Substitutions in an antibody Fv modelled against an N-acetylglutamate synthase-related acetyltransferase

The target was an N-acetylglutamate synthase and related acetyltransferase from Burkholderiales.

Target sequence: MTELNMLVRKIFPEELAWANEQYSEINFKLSTESDLIAIAEINGVKAGLGRLCAVDNKAGELGGMFVLPDFRGHAIAANIVDFLLKNSNYSTLYCLAFAHLEVFYKRFGFLPVDETKSVPKEVTDKFLWCRDTYDSSVLLMCREEFFTD

Starting heavy (HC) and light (LC) variable domains, each numbered sequentially: VH: DVQLQESGPSLVKPSQTLSLTCSVTGDSITSQQWSWIRKFPGNRLEYMGYVLRRGHTEYNPSLKSRISITRDTSKNQYYLDLNSVTTEDTATYYCANLLYGYWGQGTLVTVSA VL: DIVLTQSPATLSVTPGNSVSLSCRASQSVDAMLHWYQQKSHESPRLLIKFASTLESGIPSRFSGSGSGTDFTLSINSVETEDFGMYFCQQLNSDPETFGGGTKLEIK

Computed backbone of the complex, before any changes:
Amino acid sequence: MTELNMLVRKIFPEELAWANEQYSEINFKLSTESDLIAIAEINGVKAGLGRLCAVDNKAGELGGMFVLPDFRGHAIAANIVDFLLKNSNYSTLYCLAFAHLEVFYKRFGFLPVDETKSVPKEVTDKFLWCRDTYDSSVLLMCREEFFTD
Amino acid sequence: DVQLQESGPSLVKPSQTLSLTCSVTGDSITSQQWSWIRKFPGNRLEYMGYVLRRGHTEYNPSLKSRISITRDTSKNQYYLDLNSVTTEDTATYYCANLLYGYWGQGTLVTVSA
Amino acid sequence: DIVLTQSPATLSVTPGNSVSLSCRASQSVDAMLHWYQQKSHESPRLLIKFASTLESGIPSRFSGSGSGTDFTLSINSVETEDFGMYFCQQLNSDPETFGGGTKLEIK
């Protein structure tokens, strides 16, 4: 019997280069020190990544989700999302998700964007780029920590 | 610590509406999504529906003509109404958060003439 | 609806022995599967979240494995407090569904 010991944590500053090597290999935008980057480890071995990137002072984007091939089937993505949500200080989070992941993100409080809601231009521009770039359907989803009633 | 507590009648007559309340403490009802689940005699569990963080509801298709889930954010409570009950609705009813596995104690509701 | 089939329906074990409980999904649920224990007259207790992550406060003799359609809950060296019902829950697809349960009882 083999026990799996998963740890999800913020990357150390010296790990940014490694994270960006992974992102570069899958054609994701590179991160900077201002991003909150989570790394998942299985028994001390790096297994996955995810991040929160600032959109503005109140909004962030949850994305950069990547699970290394050898570690699929260990719930890496779910544990990273849980970590990022618990460590977020944003009042609004956006994510750009392939349509088959809609229910996954819905479990974490994301819903497709309400057409009455103003979406920051940076997010809208990325959504259009993703839609034009990928063959698969892409959804813009939003999670609010606080409601403006 | 998040805690959930069901309340309501333990006996309901056939054709009536079963109405239950879930009181939530330790978290705001608007910060998570919250579900109703029931356990039949013989230990079969059935997801009934949930209310989302913004108040929208989703229901199990098997129940959607009879079920209503509502909430009162000022009381930090959410509610189950199940219409037109029969003896087959006899079960222990739970409120729960299924993502994080928080469950109330459960309340047995018997539907009997 | 995704059907979760648990086997065996009943498992008799002598305390100190190890057991494995199976949950099979009718289609992939990725790793979005929880395992619960429920003893008589108690609420369900989360043991394993997301197929393999041990919930805080749960003894390390419990472990979960699998992804996709085939999942296993393992209990090393069963203790007398472990007897009761065990069931799985998928949260990958709407509606969420539960397995029929495995009763763990003393042999």
């Amino acid at each position: 019997m083999t026990e799996l010991n998963m740890l999800v944590r913020k990357i150390f500053p010296e790990e940014l280069a490694w994270a960006n090597e992974q992102y570069s290999e899958i054609n994701f935008k590179l991160s900077t020190e201002s991003d909150l980057i989570a790394i998942a480890e299985i028994n001390g071995v790096k297994a996955g990544l995810g991040r929160l990137c600032a959109v503005d002072n109140k909004a962030g984007e949850l994305g950069g989700m990547f699970v290394l091939p050898d570690f699929r089937g260990h719930a890496i993505a779910a544990n990273i999302v849980d970590f990022l949500l618990k460590n977020s200080n944003y009042s609004t989070l956006y994510c750009l998700a392939f349509a088959h992941l809609e229910v996954f993100y819905k479990r974490f409080g994301f819903l497709p964007v309400d057409e009455t809601k103003s979406v920051p231009k940076e997010v809208t521009d990325k959504f259009l780029w993703c839609r034009d770039t990928y063959d698969s359907s892409v959804l813009l989803m939003c999670r609010e920590e606080f409601f403006t009633d | 610590d998040v805690q959930l507590q069901e309340s309501g009648p333990s006996l309901v007559k056939p054709s009536q509406t079963l109405s239950l309340t879930c009181s939530v403490t330790g978290d705001s009802i608007t910060s998570q999504q919250w579900s109703w689940i029931r356990k039949f005699p013989g230990n079969r569990l059935e997801y009934m529906g949930y209310v989302l963080r913004r108040g929208h509801t989703e229901y199990n298709p098997s129940l959607k003509s009879r079920i209503s889930i509502t909430r009162d954010t000022s009381k930090n409570q959410y509610y189950l109404d199940l219409n037109s009950v029969t003896t087959e609705d006899t079960a222990t009813y739970y409120c729960a958060n299924l993502l994080y596995g928080y469950w109330g104690q459960g309340t047995l509701v018997t539907v009997s003439a | 609806d995704i059907v979760l089939t648990q086997s065996p329906a009943t498992l008799s074990v002598t305390p100190g022995n190890s057991v494995s409980l199976s949950c099979r999904a009718s289609q992939s649920v990725d790793a979005m599967l929880h395992w619960y224990q429920q003893k008589s007259h108690e609420s369900p207790r989360l043991l394993i979240k997301f197929a393999s992550t041990l919930e805080s406060g749960i003894p390390s003799r419990f472990s979960g494995s699998g992804s996709g359609t085939d999942f296993t809950l393992s209990i090393n060296s069963v203790e007398t407090e472990d007897f009761g019902m065990y069931f799985c829950q998928q949260l990958n697809s709407d509606p969420e569904t539960f397995g029929g349960g495995t009763k763990l009882e003393i042999k």

All structures and changes in binding were predicted by computation, and none was confirmed by measurement.

The first mutant combined Y to F at HC position 100 with D to E at LC position 94, and its binding probably deteriorated sharply. In the parent, HC Y100 in CDR-H3 hydrogen-bonded to target D82, and LC D94 in CDR-L3 formed salt bridges with target K106 and R107. Phenylalanine lacks the bonding hydroxyl, and glutamate holds its charge farther out. The mutant could not be placed reliably on the target, and neither substitution could be singled out.

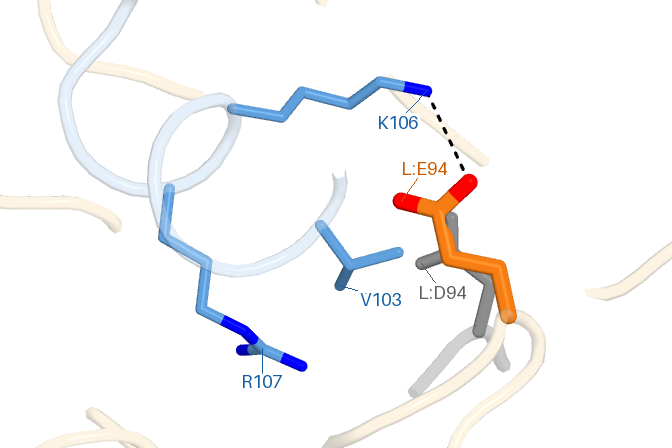
LC D to E at position 94 near target V103, K106 and R107, with the old side chain gray, the new one orange and target residues blue. Each close-up shows one of several predicted models, with close polar atoms joined by dashes; the text goes by what most predictions agree on, which may be fewer bonds.

L to R at HC position 99: predicted binding was far down against the parent. This CDR-H3 leucine had rested against target R107 and F108. No dependable binding geometry emerged for the mutant, but a positive charge beside R107, in place of a hydrophobic contact, was a plausible cause.

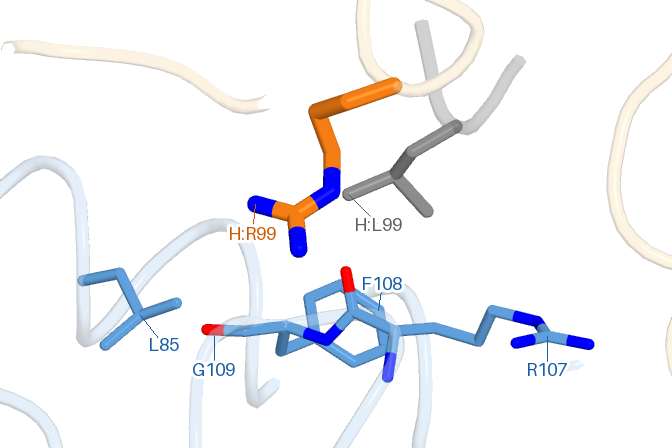
HC L to R at position 99, laid onto the parent's pose, with target L85, R107, F108 and G109.

Incorporating F to Y at LC position 50 was predicted to reduce affinity. The CDR-L2 phenylalanine lay against target A75, A78 and F108. Tyrosine kept the alanine contacts, reached N79 and hydrogen-bonded to D82, but lost F108. The new bond apparently did not repay the cost of bringing a hydroxyl into a largely nonpolar patch.

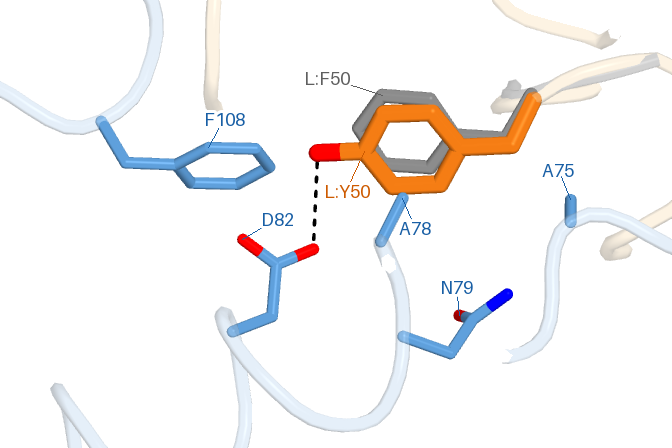
LC F to Y at position 50, with target A75, A78, N79, D82 and F108.

For the mutant with N to H at LC position 92, binding probably improved. Both side chains at this CDR-L3 position only grazed target V103 and R107. Elsewhere, HC Q33 gained hydrogen bonds to the backbone of target K106 and R107, suggesting an indirect effect on how the Fv sat. This mutant became the parent.

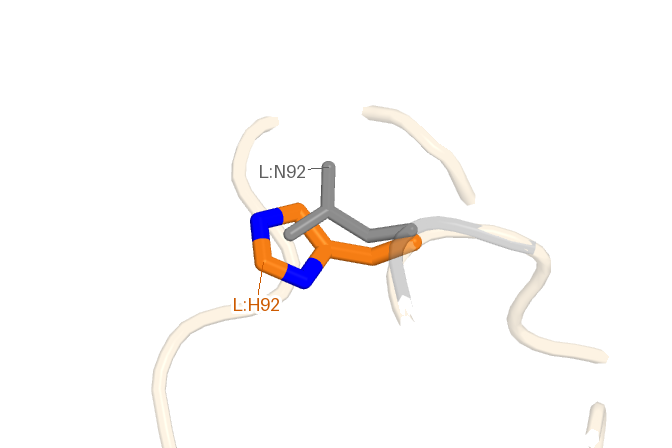
LC N to H at position 92, with no target residue close enough to be drawn.

S to Q at LC position 52: computed binding was flat against the parent. The CDR-L2 serine had only brushed target H74, whereas glutamine reached target L4. LC D30 and A31 picked up contacts with H74, while LC S67 lost target G73. These exchanges seemed to cancel, and serine was kept.

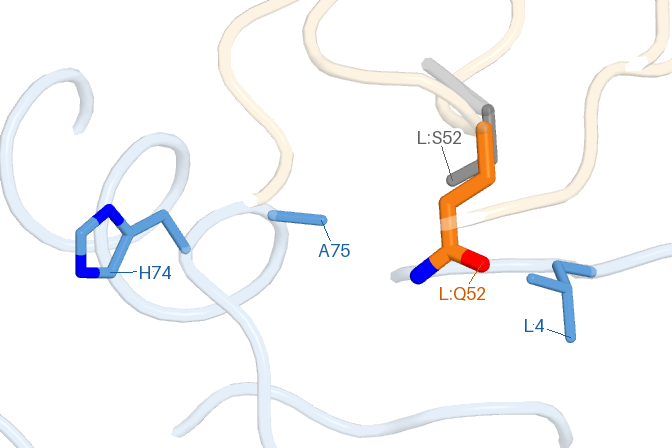
LC S to Q at position 52, with target L4, H74 and A75.

Incorporating D to E at LC position 94, this time alone, was predicted to reduce affinity greatly. Glutamate retained the salt bridges to target K106 and R107, and HC L52 gained a contact with K106, so the contacts did not explain the loss. The longer side chain may have fitted only with strain. This substitution could have accounted for the first mutant's result, leaving the role of the HC Y100 hydroxyl unresolved.

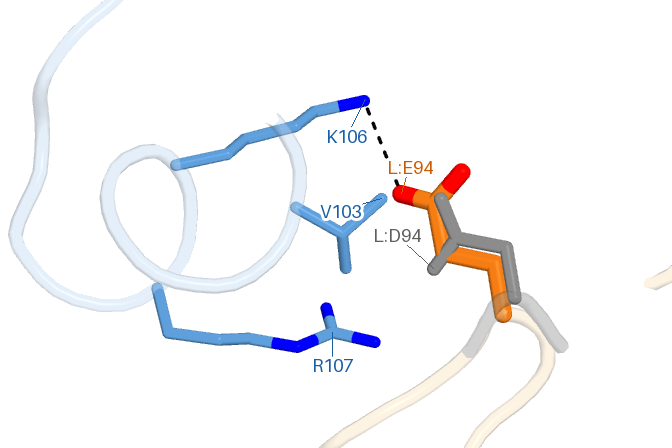
LC D to E at position 94, with target V103, K106 and R107.

For the mutant with E to D at LC position 96, binding probably deteriorated steeply. This CDR-L3 glutamate both lay along target R107 and formed a salt bridge with it. The shorter aspartate kept the bridge but lost the packing. As at LC position 94, charge alone appeared insufficient, and side-chain length mattered.

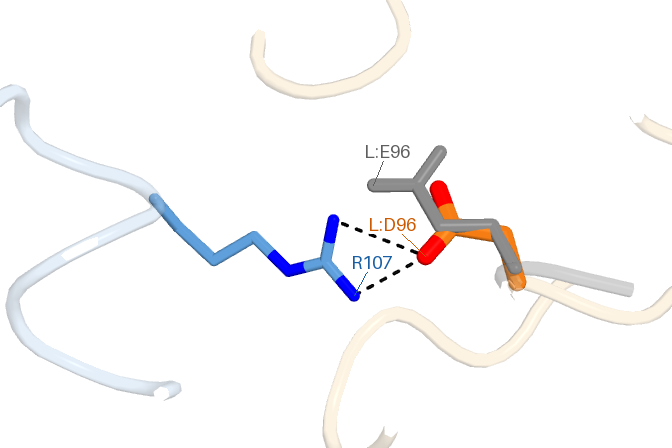
LC E to D at position 96, with target R107.

R to Y at HC position 53: predicted binding was up against the parent. The CDR-H2 arginine had a salt bridge to target E145 and a hydrogen bond to the E144 backbone, but pressed against the like-charged R143. Tyrosine nestled among target L111, R143, E144 and F147 and hydrogen-bonded to the C142 backbone. HC T30 and S31 gained hydrogen bonds to the target E145 backbone and R143, respectively, although HC Q33 lost its bond to the R107 backbone and LC F50 lost F108. Relief of charge repulsion was a likely contributor, and the tyrosine was carried forward.

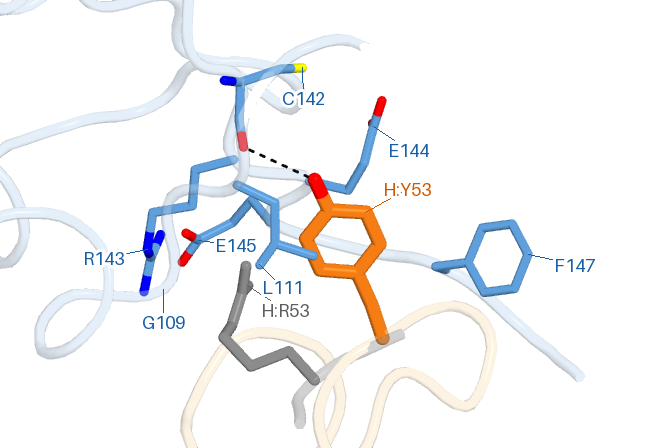
HC R to Y at position 53, with target G109, L111, C142, R143, E144, E145 and F147.

Incorporating Y to N at HC position 53 was predicted to leave affinity essentially unaltered. Asparagine gave up the ring's packing and the bond to target C142, making only glancing contact with that region, and LC K49 came near the like-charged target K86. That so small a residue did about as well suggested that the earlier gain owed more to removing arginine than to adding a ring. The parent kept tyrosine.

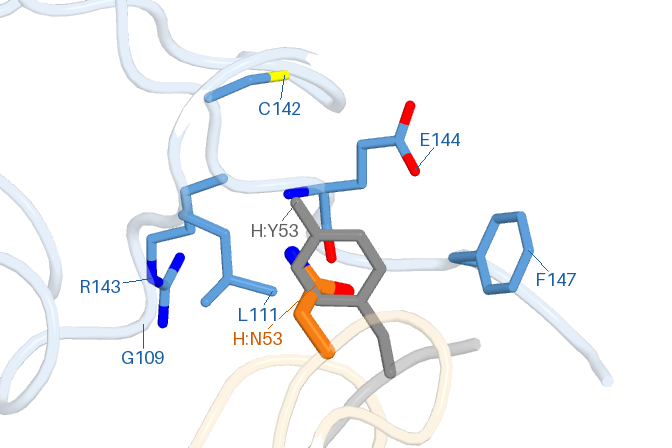
HC Y to N at position 53, with target G109, L111, C142, R143, E144 and F147.

For the mutant with T to R at LC position 53, binding probably deteriorated markedly. The CDR-L2 threonine had sat just within reach of target M6 and N79. Arginine hydrogen-bonded to N79 and formed a salt bridge with D82, but HC S31 lost its bond to target R143 and HC Q33 its bond to the K106 backbone. The long side chain may have gained its local contacts by shifting the rest of the Fv.

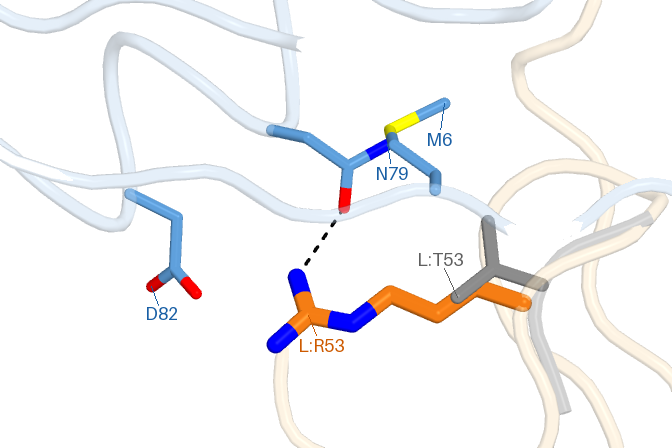
LC T to R at position 53, with target M6, N79 and D82.

T to S at HC position 30 together with S to A at HC position 31: computed binding was up against the parent. In CDR-H1, S30 kept the hydrogen bond to the target E145 backbone but lost threonine's contact with F146. A31 traded serine's hydrogen bond to target R143 for packing and stayed against E145. HC Y53 gained a bond to the target E144 backbone. Smaller side chains may have let the loop settle more snugly, though neither was tested alone. Both entered the parent.

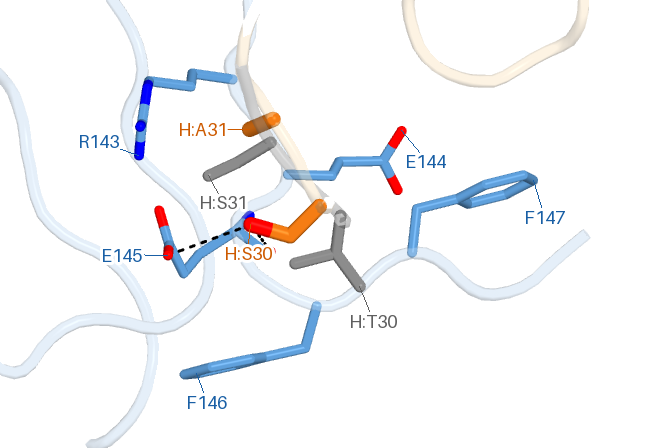
HC T to S at position 30 and S to A at position 31, with target R143, E144, E145, F146 and F147.

Incorporating L to Y at LC position 54 was not expected to alter affinity appreciably. The CDR-L2 leucine scarcely met target E3, while tyrosine lay against it. Extra contact with this loop near the target's N terminus seemed to be worth little, and leucine stayed.

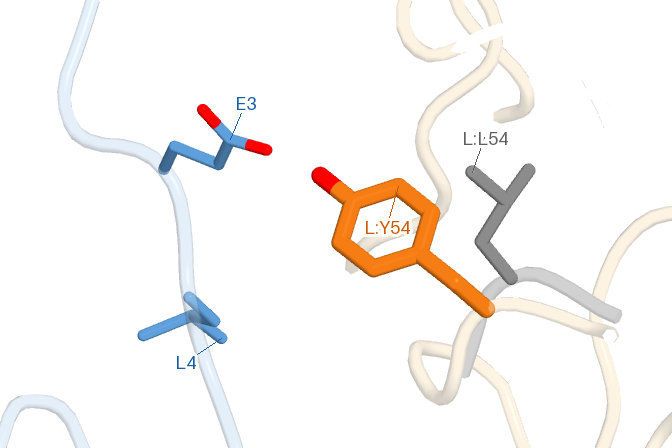
LC L to Y at position 54, with target E3 and L4.

For the mutant with Y to F at HC position 53 and L to F at LC position 91, binding probably deteriorated severely. HC F53 kept the ring's packing but lost the hydrogen bonds to the backbone of target G109, C142 and E144. LC F91 in CDR-L3, like leucine, contacted target R107 and bonded to it through its own backbone. HC R54 lost its salt bridge to target E144 and gained contact with L111, while LC F50 regained F108. The missing hydroxyl or added bulk beside R107 could have been responsible, although the earlier tolerance of asparagine at HC position 53 cautioned against blaming the lost hydrogen bonds alone.

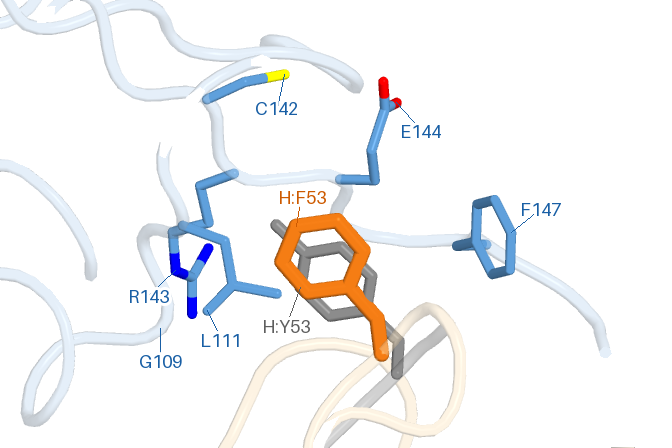
HC Y to F at position 53, with target G109, L111, C142, R143, E144 and F147.

H to F at HC position 56: predicted binding was flat against the parent. The CDR-H2 histidine touched target L111. Phenylalanine kept that contact and added K106, while HC T73 reached target T148. Either ring apparently served, and histidine was retained.

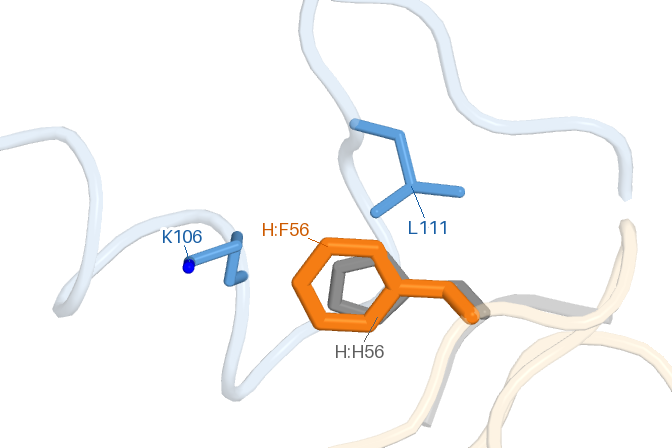
HC H to F at position 56, with target K106 and L111.

The best design carried T to S at position 30, S to A at position 31 and R to Y at position 53 in the HC, and N to H at position 92 in the LC. It was predicted to bind far better than the start, with a confidently modelled interface.

Final sequences: VH: DVQLQESGPSLVKPSQTLSLTCSVTGDSISAQQWSWIRKFPGNRLEYMGYVLYRGHTEYNPSLKSRISITRDTSKNQYYLDLNSVTTEDTATYYCANLLYGYWGQGTLVTVSA VL: DIVLTQSPATLSVTPGNSVSLSCRASQSVDAMLHWYQQKSHESPRLLIKFASTLESGIPSRFSGSGSGTDFTLSINSVETEDFGMYFCQQLHSDPETFGGGTKLEIK

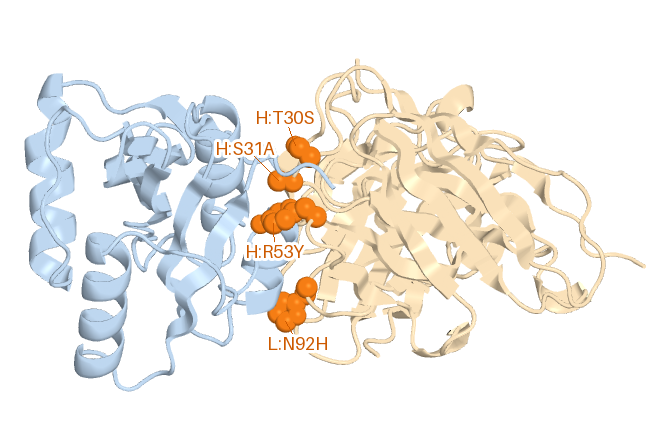
The whole final complex, with the target pale blue, the binder pale orange and side chains that differ from the start as orange spheres.

The predictions favored an interface centred on target R107, held by aspartate at LC 94, glutamate at LC 96, the backbone of LC 91 and 93, and HC Q33 and L99. Histidine was preferred to asparagine at the neighbouring LC 92. Along target C142 to F147, they favored an uncharged, hydrogen-bonding residue at HC 53 and the small serine and alanine pair at HC 30 and 31, with HC R54 paired to E144. Near target A75 and A78, phenylalanine was preferred to tyrosine at LC 50, while HC Y100 supplied a hydrogen bond to D82.

They disfavored arginine at HC 99, HC 53 or LC 53, and any change in the length of the acids facing R107. New bonds to target D82 from CDR-L2 accompanied weaker predicted binding, and added contacts at LC 52, LC 54 and HC 56 brought no computed gain.